Engineer: A tyrosine in a loop near the end of the target chain offers a binder both an aromatic ring and a hydroxyl. The target is bacterial 5-hydroxyisourate hydrolase, and the design is a 67-residue minibinder.

The target sequence is: MSGKLSTHVLDTVHGCPARNMQIDLWAIADDGRKNLLKTLYTNQDGRTDELLLNETEIKAGIYEICFYVSDYFANCGAVLPEPNFLTTVPVRFGIANGSDRYHVPLLVSPWAYSTYRGS

The starting binder is: QSYEEVMERFEEYFLENPDEYTPQDLLMTFEFIADQFANRGDAVSPEEFRERVYRAFEEAIERKENQ

Predicted structure:
Amino acid sequence: MSGKLSTHVLDTVHGCPARNMQIDLWAIADDGRKNLLKTLYTNQDGRTDELLLNETEIKAGIYEICFYVSDYFANCGAVLPEPNFLTTVPVRFGIANGSDRYHVPLLVSPWAYSTYRGS
Amino acid sequence: QSYEEVMERFEEYFLENPDEYTPQDLLMTFEFIADQFANRGDAVSPEEFRERVYRAFEEAIERKENQ
């Protein structure tokens, strides 16, 4: 058994996975300081080729995934107001056990998003 | 991009990737899409939504069993 952290981004306006979206992963210290762990880009399936945290990296703690939504839609040719309603989407969550799998998908349009703990 | 086009594209996407998605993923995605378009004032038939969700599940199961 090995813990991991992964994500999957779906673009609900175009009906496809969100390709080439920037994702930043932060560790959040007890005092609220943020430490950048990784910057990744989603692949053609809306996933990342490298796990956000693999079994050697994952540990209990507070994390934040920051999805660069407005840049993604701009690169898709969307014509949206400036500033966009959604700019970046931060999702903060806890990992209680580094031996568990955590999957944090994002469903997103320029005006709304939804996330949940998947499997 | 219409409600029907987006639903159809995701339905096809899930059917092409039957081992990558759980029933939760399908429900969350289809529900989010329906809510987005309904909130824009688009007509979203509850009956058609329910039928499309069930069809997607049935076809995904059949594809997985035929692999």
């Amino acid at each position: 058994m090995s813990g991991k952290l992964s994500t999957h981004v779906l673009d609900t306006v175009h009906g496809c996975p969100a390709r080439n979206m920037q994702i930043d992963l932060w560790a959040i210290a007890d005092d609220g300081r943020k430490n950048l762990l990784k910057t990744l880009y989603t692949n053609q399936d809306g996933r990342t080729d490298e796990l956000l945290l693999n079994e050697t990296e994952i540990k209990a703690g507070i994390y934040e995934i920051c999805f660069y939504v407005s840049d993604y839609f701009a690169n898709c040719g969307a014509v949206l107001p400036e500033p966009n309603f959604l700019t970046t989407v931060p999702v903060r969550f806890g990992i209680a056990n580094g031996s568990d799998r955590y999957h944090v998908p994002l469903l997103v349009s320029p005006w709304a998003y939804s996330t949940y703990r998947g499997s | 991009q219409s409600y029907e086009e987006v639903m159809e594209r995701f339905e096809e996407y899930f059917l092409e990737n039957p081992d990558e998605y759980t029933p939760q993923d399908l429900l969350m995605t289809f529900e989010f899409i329906a809510d987005q378009f309904a909130n824009r004032g688009d007509a979203v038939s509850p009956e058609e939504f329910r039928e499309r969700v069930y069809r997607a599940f049935e076809e995904a199961i059949e594809r997985k069993e035929n692999q």

How do they meet?

Analyst: Every structure and every effect on binding here comes from computation, not experiment. That tyrosine, target Tyr116, meets Gln24, Asp25 and Met28 on the binder's second helix. Further along, binder Phe32 lies against target Thr12 and the strand residues Leu107, Val108, Ala112, Tyr113 and Ser114. From the first helix, binder Phe10 covers target Leu10, Asp11, Thr12, Gly15 and Cys16.

Engineer: What does Arg9Thr+Asp25Glu do to the binder?

Analyst: It ranks worse than the start, which remains the running best. In helix 1, Thr9 still touches target Gly15 but loses arginine's hydrogen bond to the target His14 backbone, probably for lack of reach. Glu25 only grazes target Tyr116, where aspartate makes a hydrogen bond. Either loss could matter.

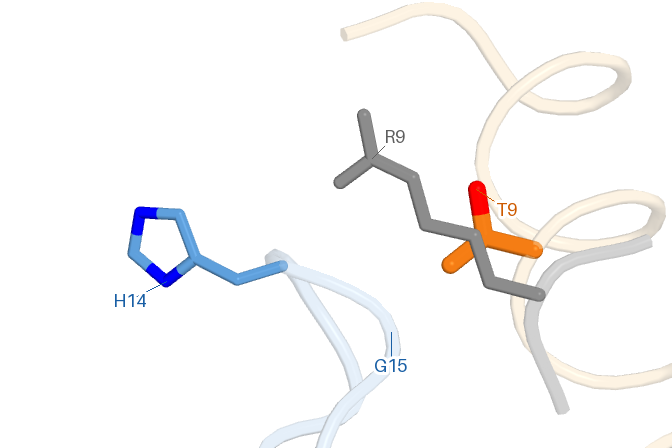
Arg9Thr is shown beside target His14 and Gly15, with the old side chain gray, the new one orange and target residues blue. In every panel, a dashed line is a polar contact in that particular model; some don't hold up in repeat predictions, and the text doesn't count them.

Engineer: How about Thr22Asn+Thr29Ser?

Analyst: That design ranks far worse. Loop residue Thr22 originally brushes target Ser119, and Thr29 in helix 2 rests on target Leu107. Serine lacks threonine's methyl group, which may cost packing, but the variant has no reliable placement to confirm this.

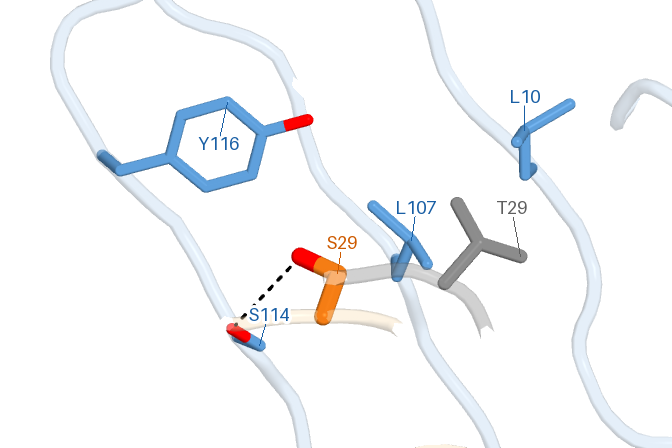
Thr29Ser is shown with target Leu10, Leu107, Ser114 and Tyr116.

Engineer: And Glu12Arg+Tyr13Glu, in helix 1?

Analyst: The pair is predicted to stabilize the complex, and this design becomes the running best. Binder position 12 has no steady target contact either way. Glu13 keeps the packing against target Pro17 but gives up tyrosine's hydrogen bond to target His8. Binder Phe14, Tyr21 and Thr29 also lose interactions, so the contacts do not explain the gain.

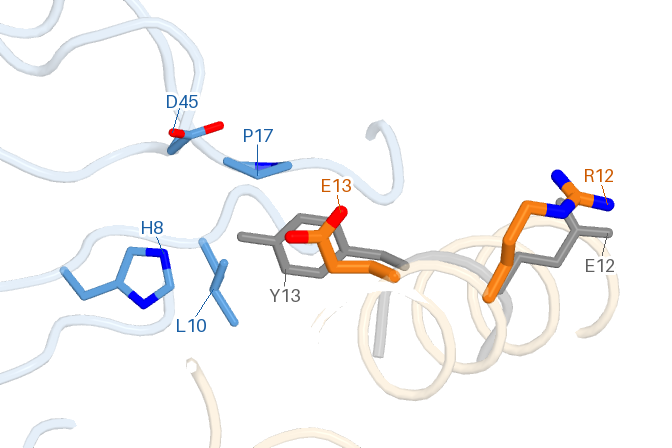
Glu12Arg+Tyr13Glu appears with target His8, Leu10, Pro17 and Asp45.

Engineer: What happens with Gln24Glu+Thr29Glu+Phe32Ala, all in helix 2?

Analyst: A large destabilization is predicted, with no dependable binding arrangement. Alanine removes the ring lying across the target strands, while the glutamates bring charge near target Tyr116 and Leu107. Both lost packing and charge beside nonpolar surface are plausible causes.

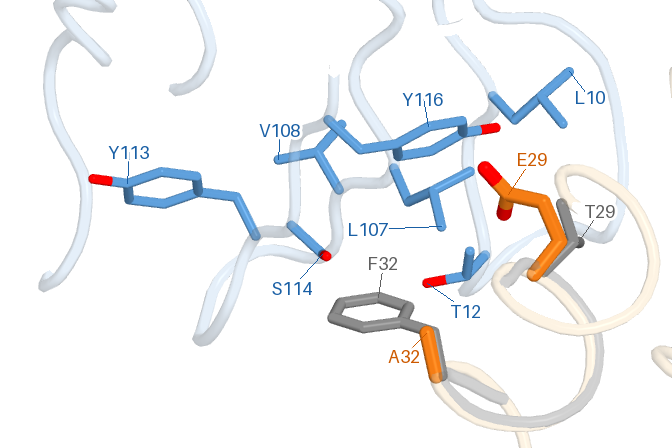
Thr29Glu+Phe32Ala is laid onto the earlier pose, near target Leu10, Leu107 and Tyr113.

Engineer: Where does Gln1Pro+Thr29Glu+Asn39Leu land?

Analyst: It ranks far worse, and its placement is uncertain. In the running best, Gln1 touches target Val13, Asn39 has no steady partner, and Thr29 skims target Leu10 and Leu107. A carboxylate beside those leucines is my suspect, though it is not isolated.

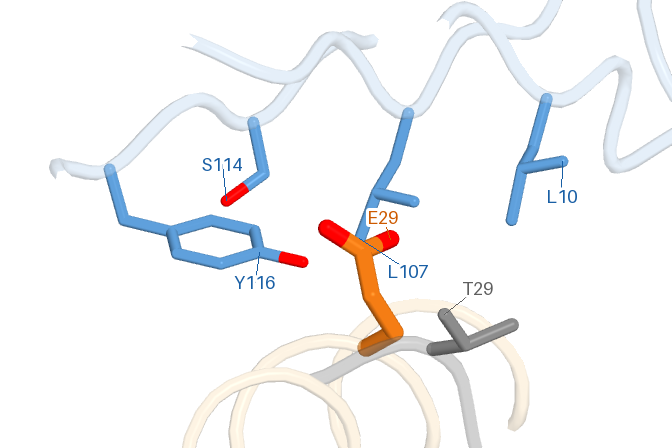
Thr29Glu is overlaid on the earlier pose beside target Leu10, Leu107, Ser114 and Tyr116.

Engineer: What about Val6Thr+Met28Ile+Phe32Ala?

Analyst: These are predicted to destabilize the complex greatly, leaving the new contacts unclear. Val6 in helix 1 only grazes the target, whereas Met28 leans on target Tyr116 and Phe32 spans the strands. Alanine probably leaves much of that surface uncovered.

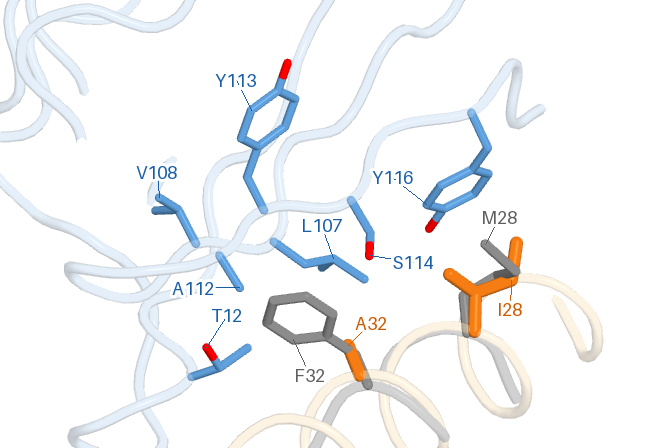
Met28Ile+Phe32Ala is drawn with target Thr12, Leu107, Tyr113 and Tyr116.

Engineer: How does Phe10Gln+Met28Phe fare?

Analyst: It ranks far worse, without a trustworthy pose. A polar amide replaces the ring covering target Leu10 and its neighbors, and a rigid ring replaces flexible methionine beside target Tyr116. The cause could be lost nonpolar packing, crowding or both.

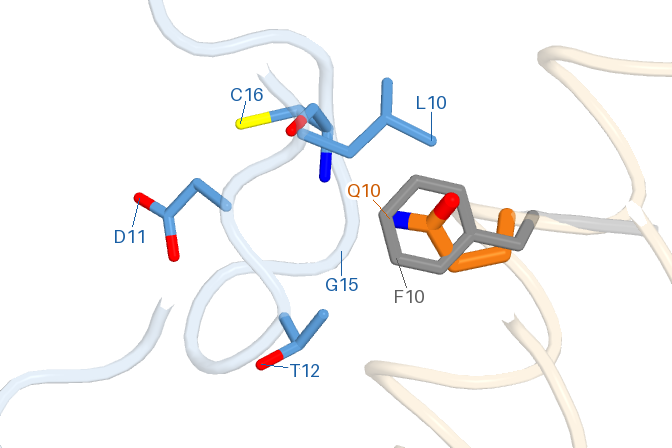
Phe10Gln is laid onto the earlier pose against target Leu10, Asp11, Thr12, Gly15 and Cys16.

Engineer: And Phe10Ile+Gln24Arg+Phe32Gln?

Analyst: Strong destabilization is predicted, and no clear pose emerges. Both broadly packed binder rings disappear, and Gln24's place against target Tyr116 goes to a longer, charged residue. Isoleucine stays hydrophobic, but its branched shape may substitute poorly for a flat ring.

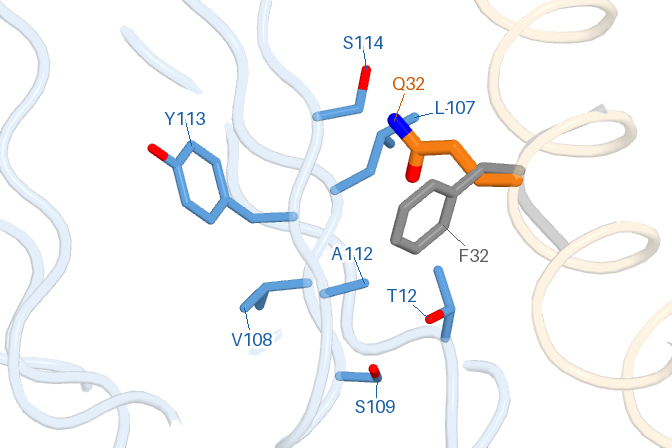
Phe32Gln is superimposed on the earlier pose, with target Thr12, Leu107 and Tyr113.

Engineer: What comes of Phe32Leu+Gln36Arg?

Analyst: The design ranks far worse and cannot be placed reliably. In the running best, Gln36 in helix 2 hydrogen-bonds to both the backbone and side chain of target Thr12. Arginine may not reproduce the amide's geometry, and leucine offers the strands less surface than phenylalanine.

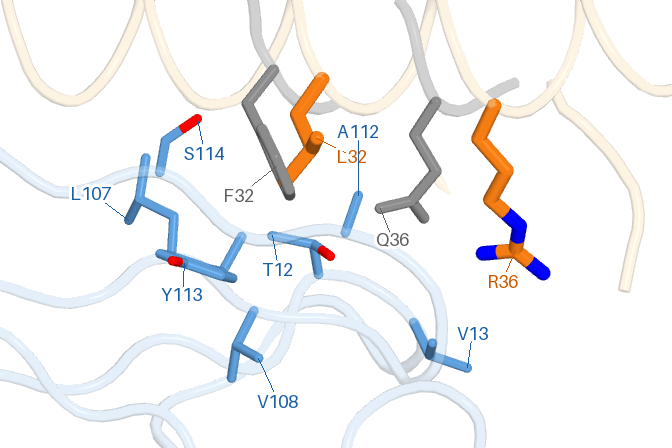
Phe32Leu+Gln36Arg appears with target Thr12, Val13, Leu107 and Tyr113.

Engineer: How about Gln1Pro+Asp25Glu+Ala60Leu?

Analyst: This ranks better, and all three mutations carry forward. At the binder's tip, Pro1 touches target His14 instead of Val13. The longer Glu25 hydrogen-bonds to target His8 instead of Tyr116, and binder Tyr21 gains packing against target Leu10. Leu60 in helix 3, like alanine, has no steady target contact. No single mutation can take the credit.

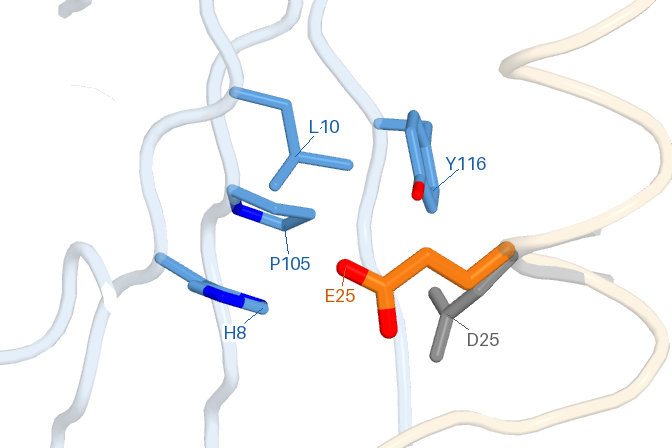
Asp25Glu is shown among target His8, Leu10, Pro105 and Tyr116.

Engineer: What does Glu13Tyr+Ala34Val do?

Analyst: It is predicted to destabilize the complex. Binder Tyr13 and Tyr21 regain hydrogen bonds to target His8, while Glu25 loses its own and binder Glu20 loses a backbone hydrogen bond to target Arg47. Position 34 in helix 2 makes no steady contact either way. Competition for target His8 may contribute.

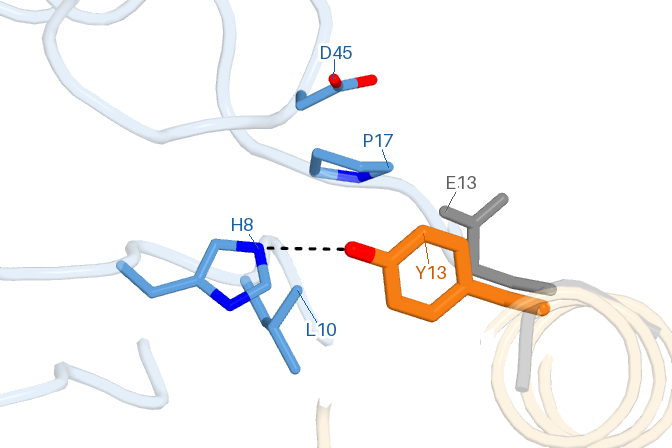
Glu13Tyr is drawn beside target His8, Leu10, Pro17 and Asp45.

Engineer: And Met28Ile+Phe32Ala?

Analyst: That pair ranks far worse. Ile28 still rests against target Tyr116, but Ala32 hardly reaches target Leu107 and loses the ring's other contacts. Binder Glu25 also loses its bond to target His8. This points toward the missing ring, although isoleucine may share the blame.

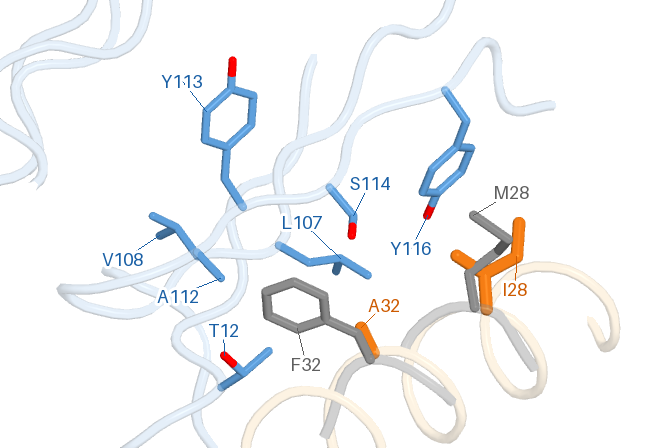
Met28Ile+Phe32Ala is shown with target Leu107, Val108, Tyr113 and Tyr116.

Engineer: Where does Phe10Tyr+Gln24Asn+Ile33Met come out?

Analyst: The prediction is a much less stable complex, with uncertain geometry. Tyrosine adds a hydroxyl to the ring packed near target Gly15 and Cys16, perhaps without room for it. Asparagine shortens the reach toward target Tyr116, and methionine reshapes the side chain resting on target Thr12.

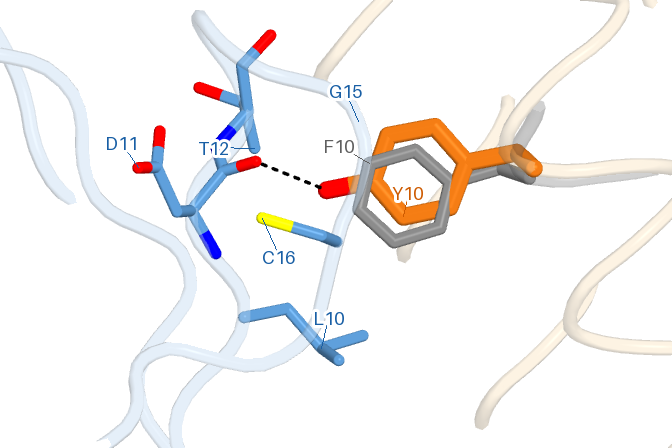
Phe10Tyr appears against target Leu10, Asp11, Thr12, Gly15 and Cys16.

Engineer: What about Pro1Glu+Glu25Ile+Gln36Met?

Analyst: It ranks far worse, with no settled pose. Isoleucine cannot make Glu25's hydrogen bond to target His8, and methionine is a poor replacement for Gln36's bonds to target Thr12 and Ser109. Those losses could explain it, as could replacing the proline against target His14.

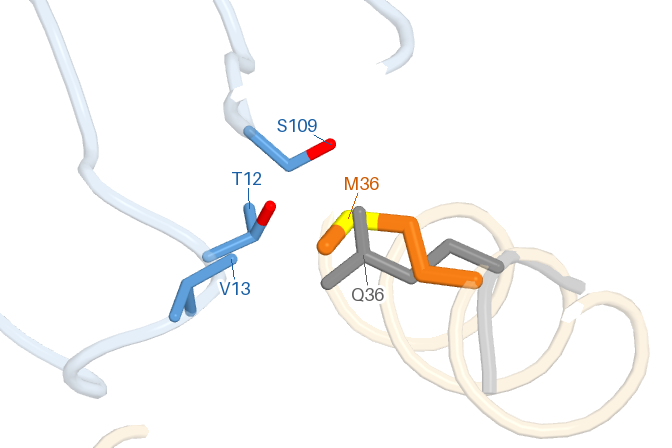
Gln36Met is laid onto the earlier pose beside target Thr12, Val13 and Ser109.

Engineer: How does Glu25Asp+Arg40Ile compare?

Analyst: It is predicted to stabilize the complex and becomes the running best. Asp25 moves its hydrogen bond from target His8 back to Tyr116. In helix 2, Ile40 drops arginine's contact with target Trp111 and gains no steady replacement. Swaps in both directions at position 25 accompany gains, so neither acid is clearly superior, and the contacts leave the reason open.

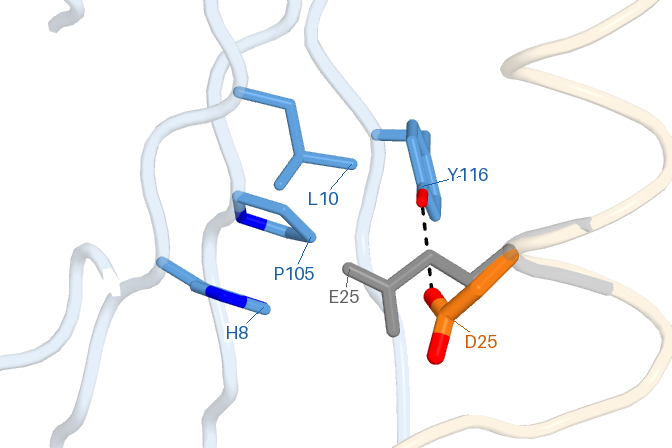
Glu25Asp is shown among target His8, Leu10, Pro105 and Tyr116.

Engineer: And Met28Ile+Thr29Glu+Phe37Leu, along helix 2?

Analyst: This design ranks far worse, and its contacts cannot be trusted. Beforehand, Met28 lies against target Tyr116, Phe37 brushes target Thr12, and Thr29 skims target Leu10 and Leu107. Even such a lightly touching position may have no room for a longer, charged side chain.

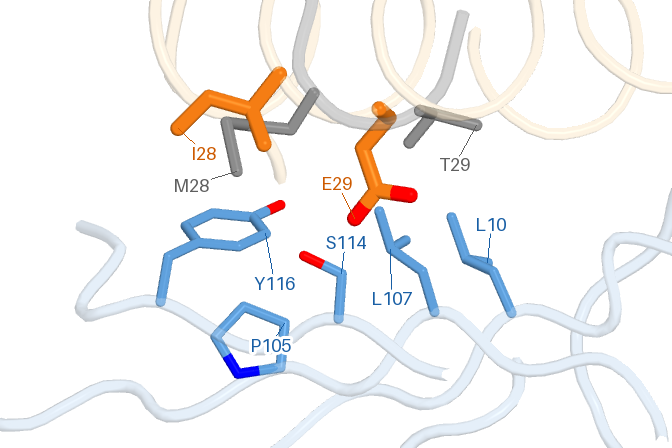
Met28Ile+Thr29Glu is overlaid on the earlier pose near target Leu10, Leu107 and Tyr116.

Engineer: What happens with Glu13Tyr+Asp25Glu+Thr29Glu?

Analyst: Severe destabilization is predicted, without a credible pose. The mutations alter side chains meeting target Pro17, Tyr116 and the leucines. Binder Tyr13 and Glu25 coexist in earlier designs that keep a defined pose, so suspicion again falls on Glu29.

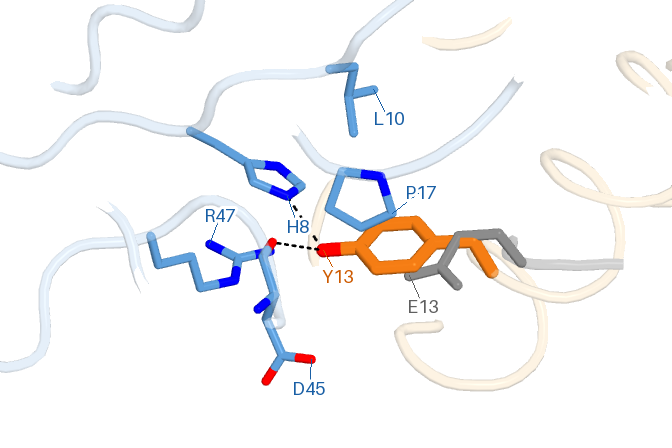
Glu13Tyr appears with target His8, Pro17, Asp45 and Arg47.

Engineer: How about Met28Ser+Phe32Tyr?

Analyst: It ranks far worse. Ser28 still touches target Tyr116, and Tyr32 keeps most of the ring's packing, losing target Val108 but adding a hydrogen bond to the target Ala112 backbone. The contacts hardly explain so large a drop. Serine's smaller surface or the cost of burying a hydroxyl might.

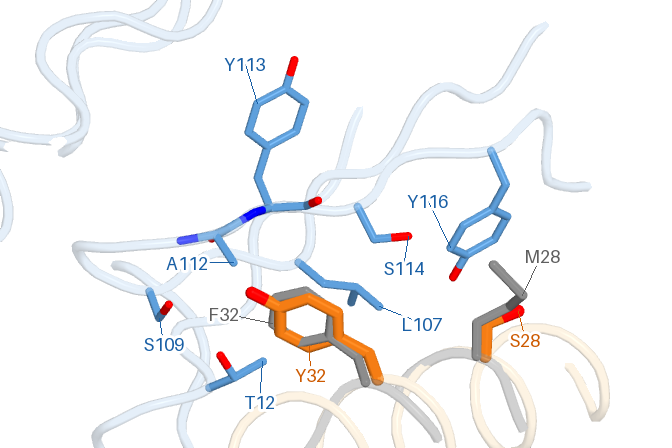
Met28Ser+Phe32Tyr is drawn with target Thr12, Leu107, Ala112 and Tyr116.

Engineer: Which design is best overall?

Analyst: The one reached through Glu25Asp+Arg40Ile, which ranks far better than the start and has a confidently predicted interface. Its net mutations are Gln1Pro+Glu12Arg+Tyr13Glu+Arg40Ile+Ala60Leu, with position 25 back at aspartate.

Its sequence is: PSYEEVMERFEREFLENPDEYTPQDLLMTFEFIADQFANIGDAVSPEEFRERVYRAFEELIERKENQ

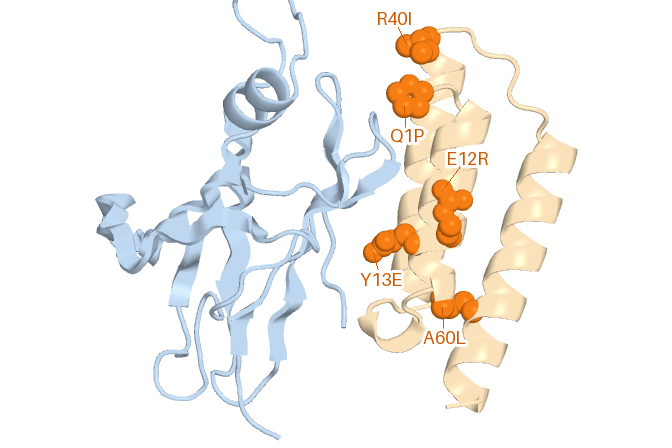
The whole final complex shows the target in pale blue and the binder in pale orange, with side chains that differ from the start as orange spheres.

Engineer: So what does this target want from a binder?

Analyst: The predictions favor phenylalanines at binder positions 10 and 32, one over target Leu10 and its neighbors, the other across the strands around target Leu107 and Tyr113. Around them, the best design keeps Gln24, Met28 and a hydrogen-bonding acid at position 25 against target Tyr116, with nonpolar Ile33 and the Gln36 amide against target Thr12. Binder Arg9 reaches the target His14 backbone, and binder Glu20 forms a salt bridge with target Arg47.

The predictions disfavor designs that replace either ring, even with leucine or tyrosine, change Gln24, Met28 or Gln36, or exchange Thr29 for glutamate or serine. Because mutations always come in groups, these individual preferences are inferences. The predicted gains all leave the central packing intact and vary the positions around it.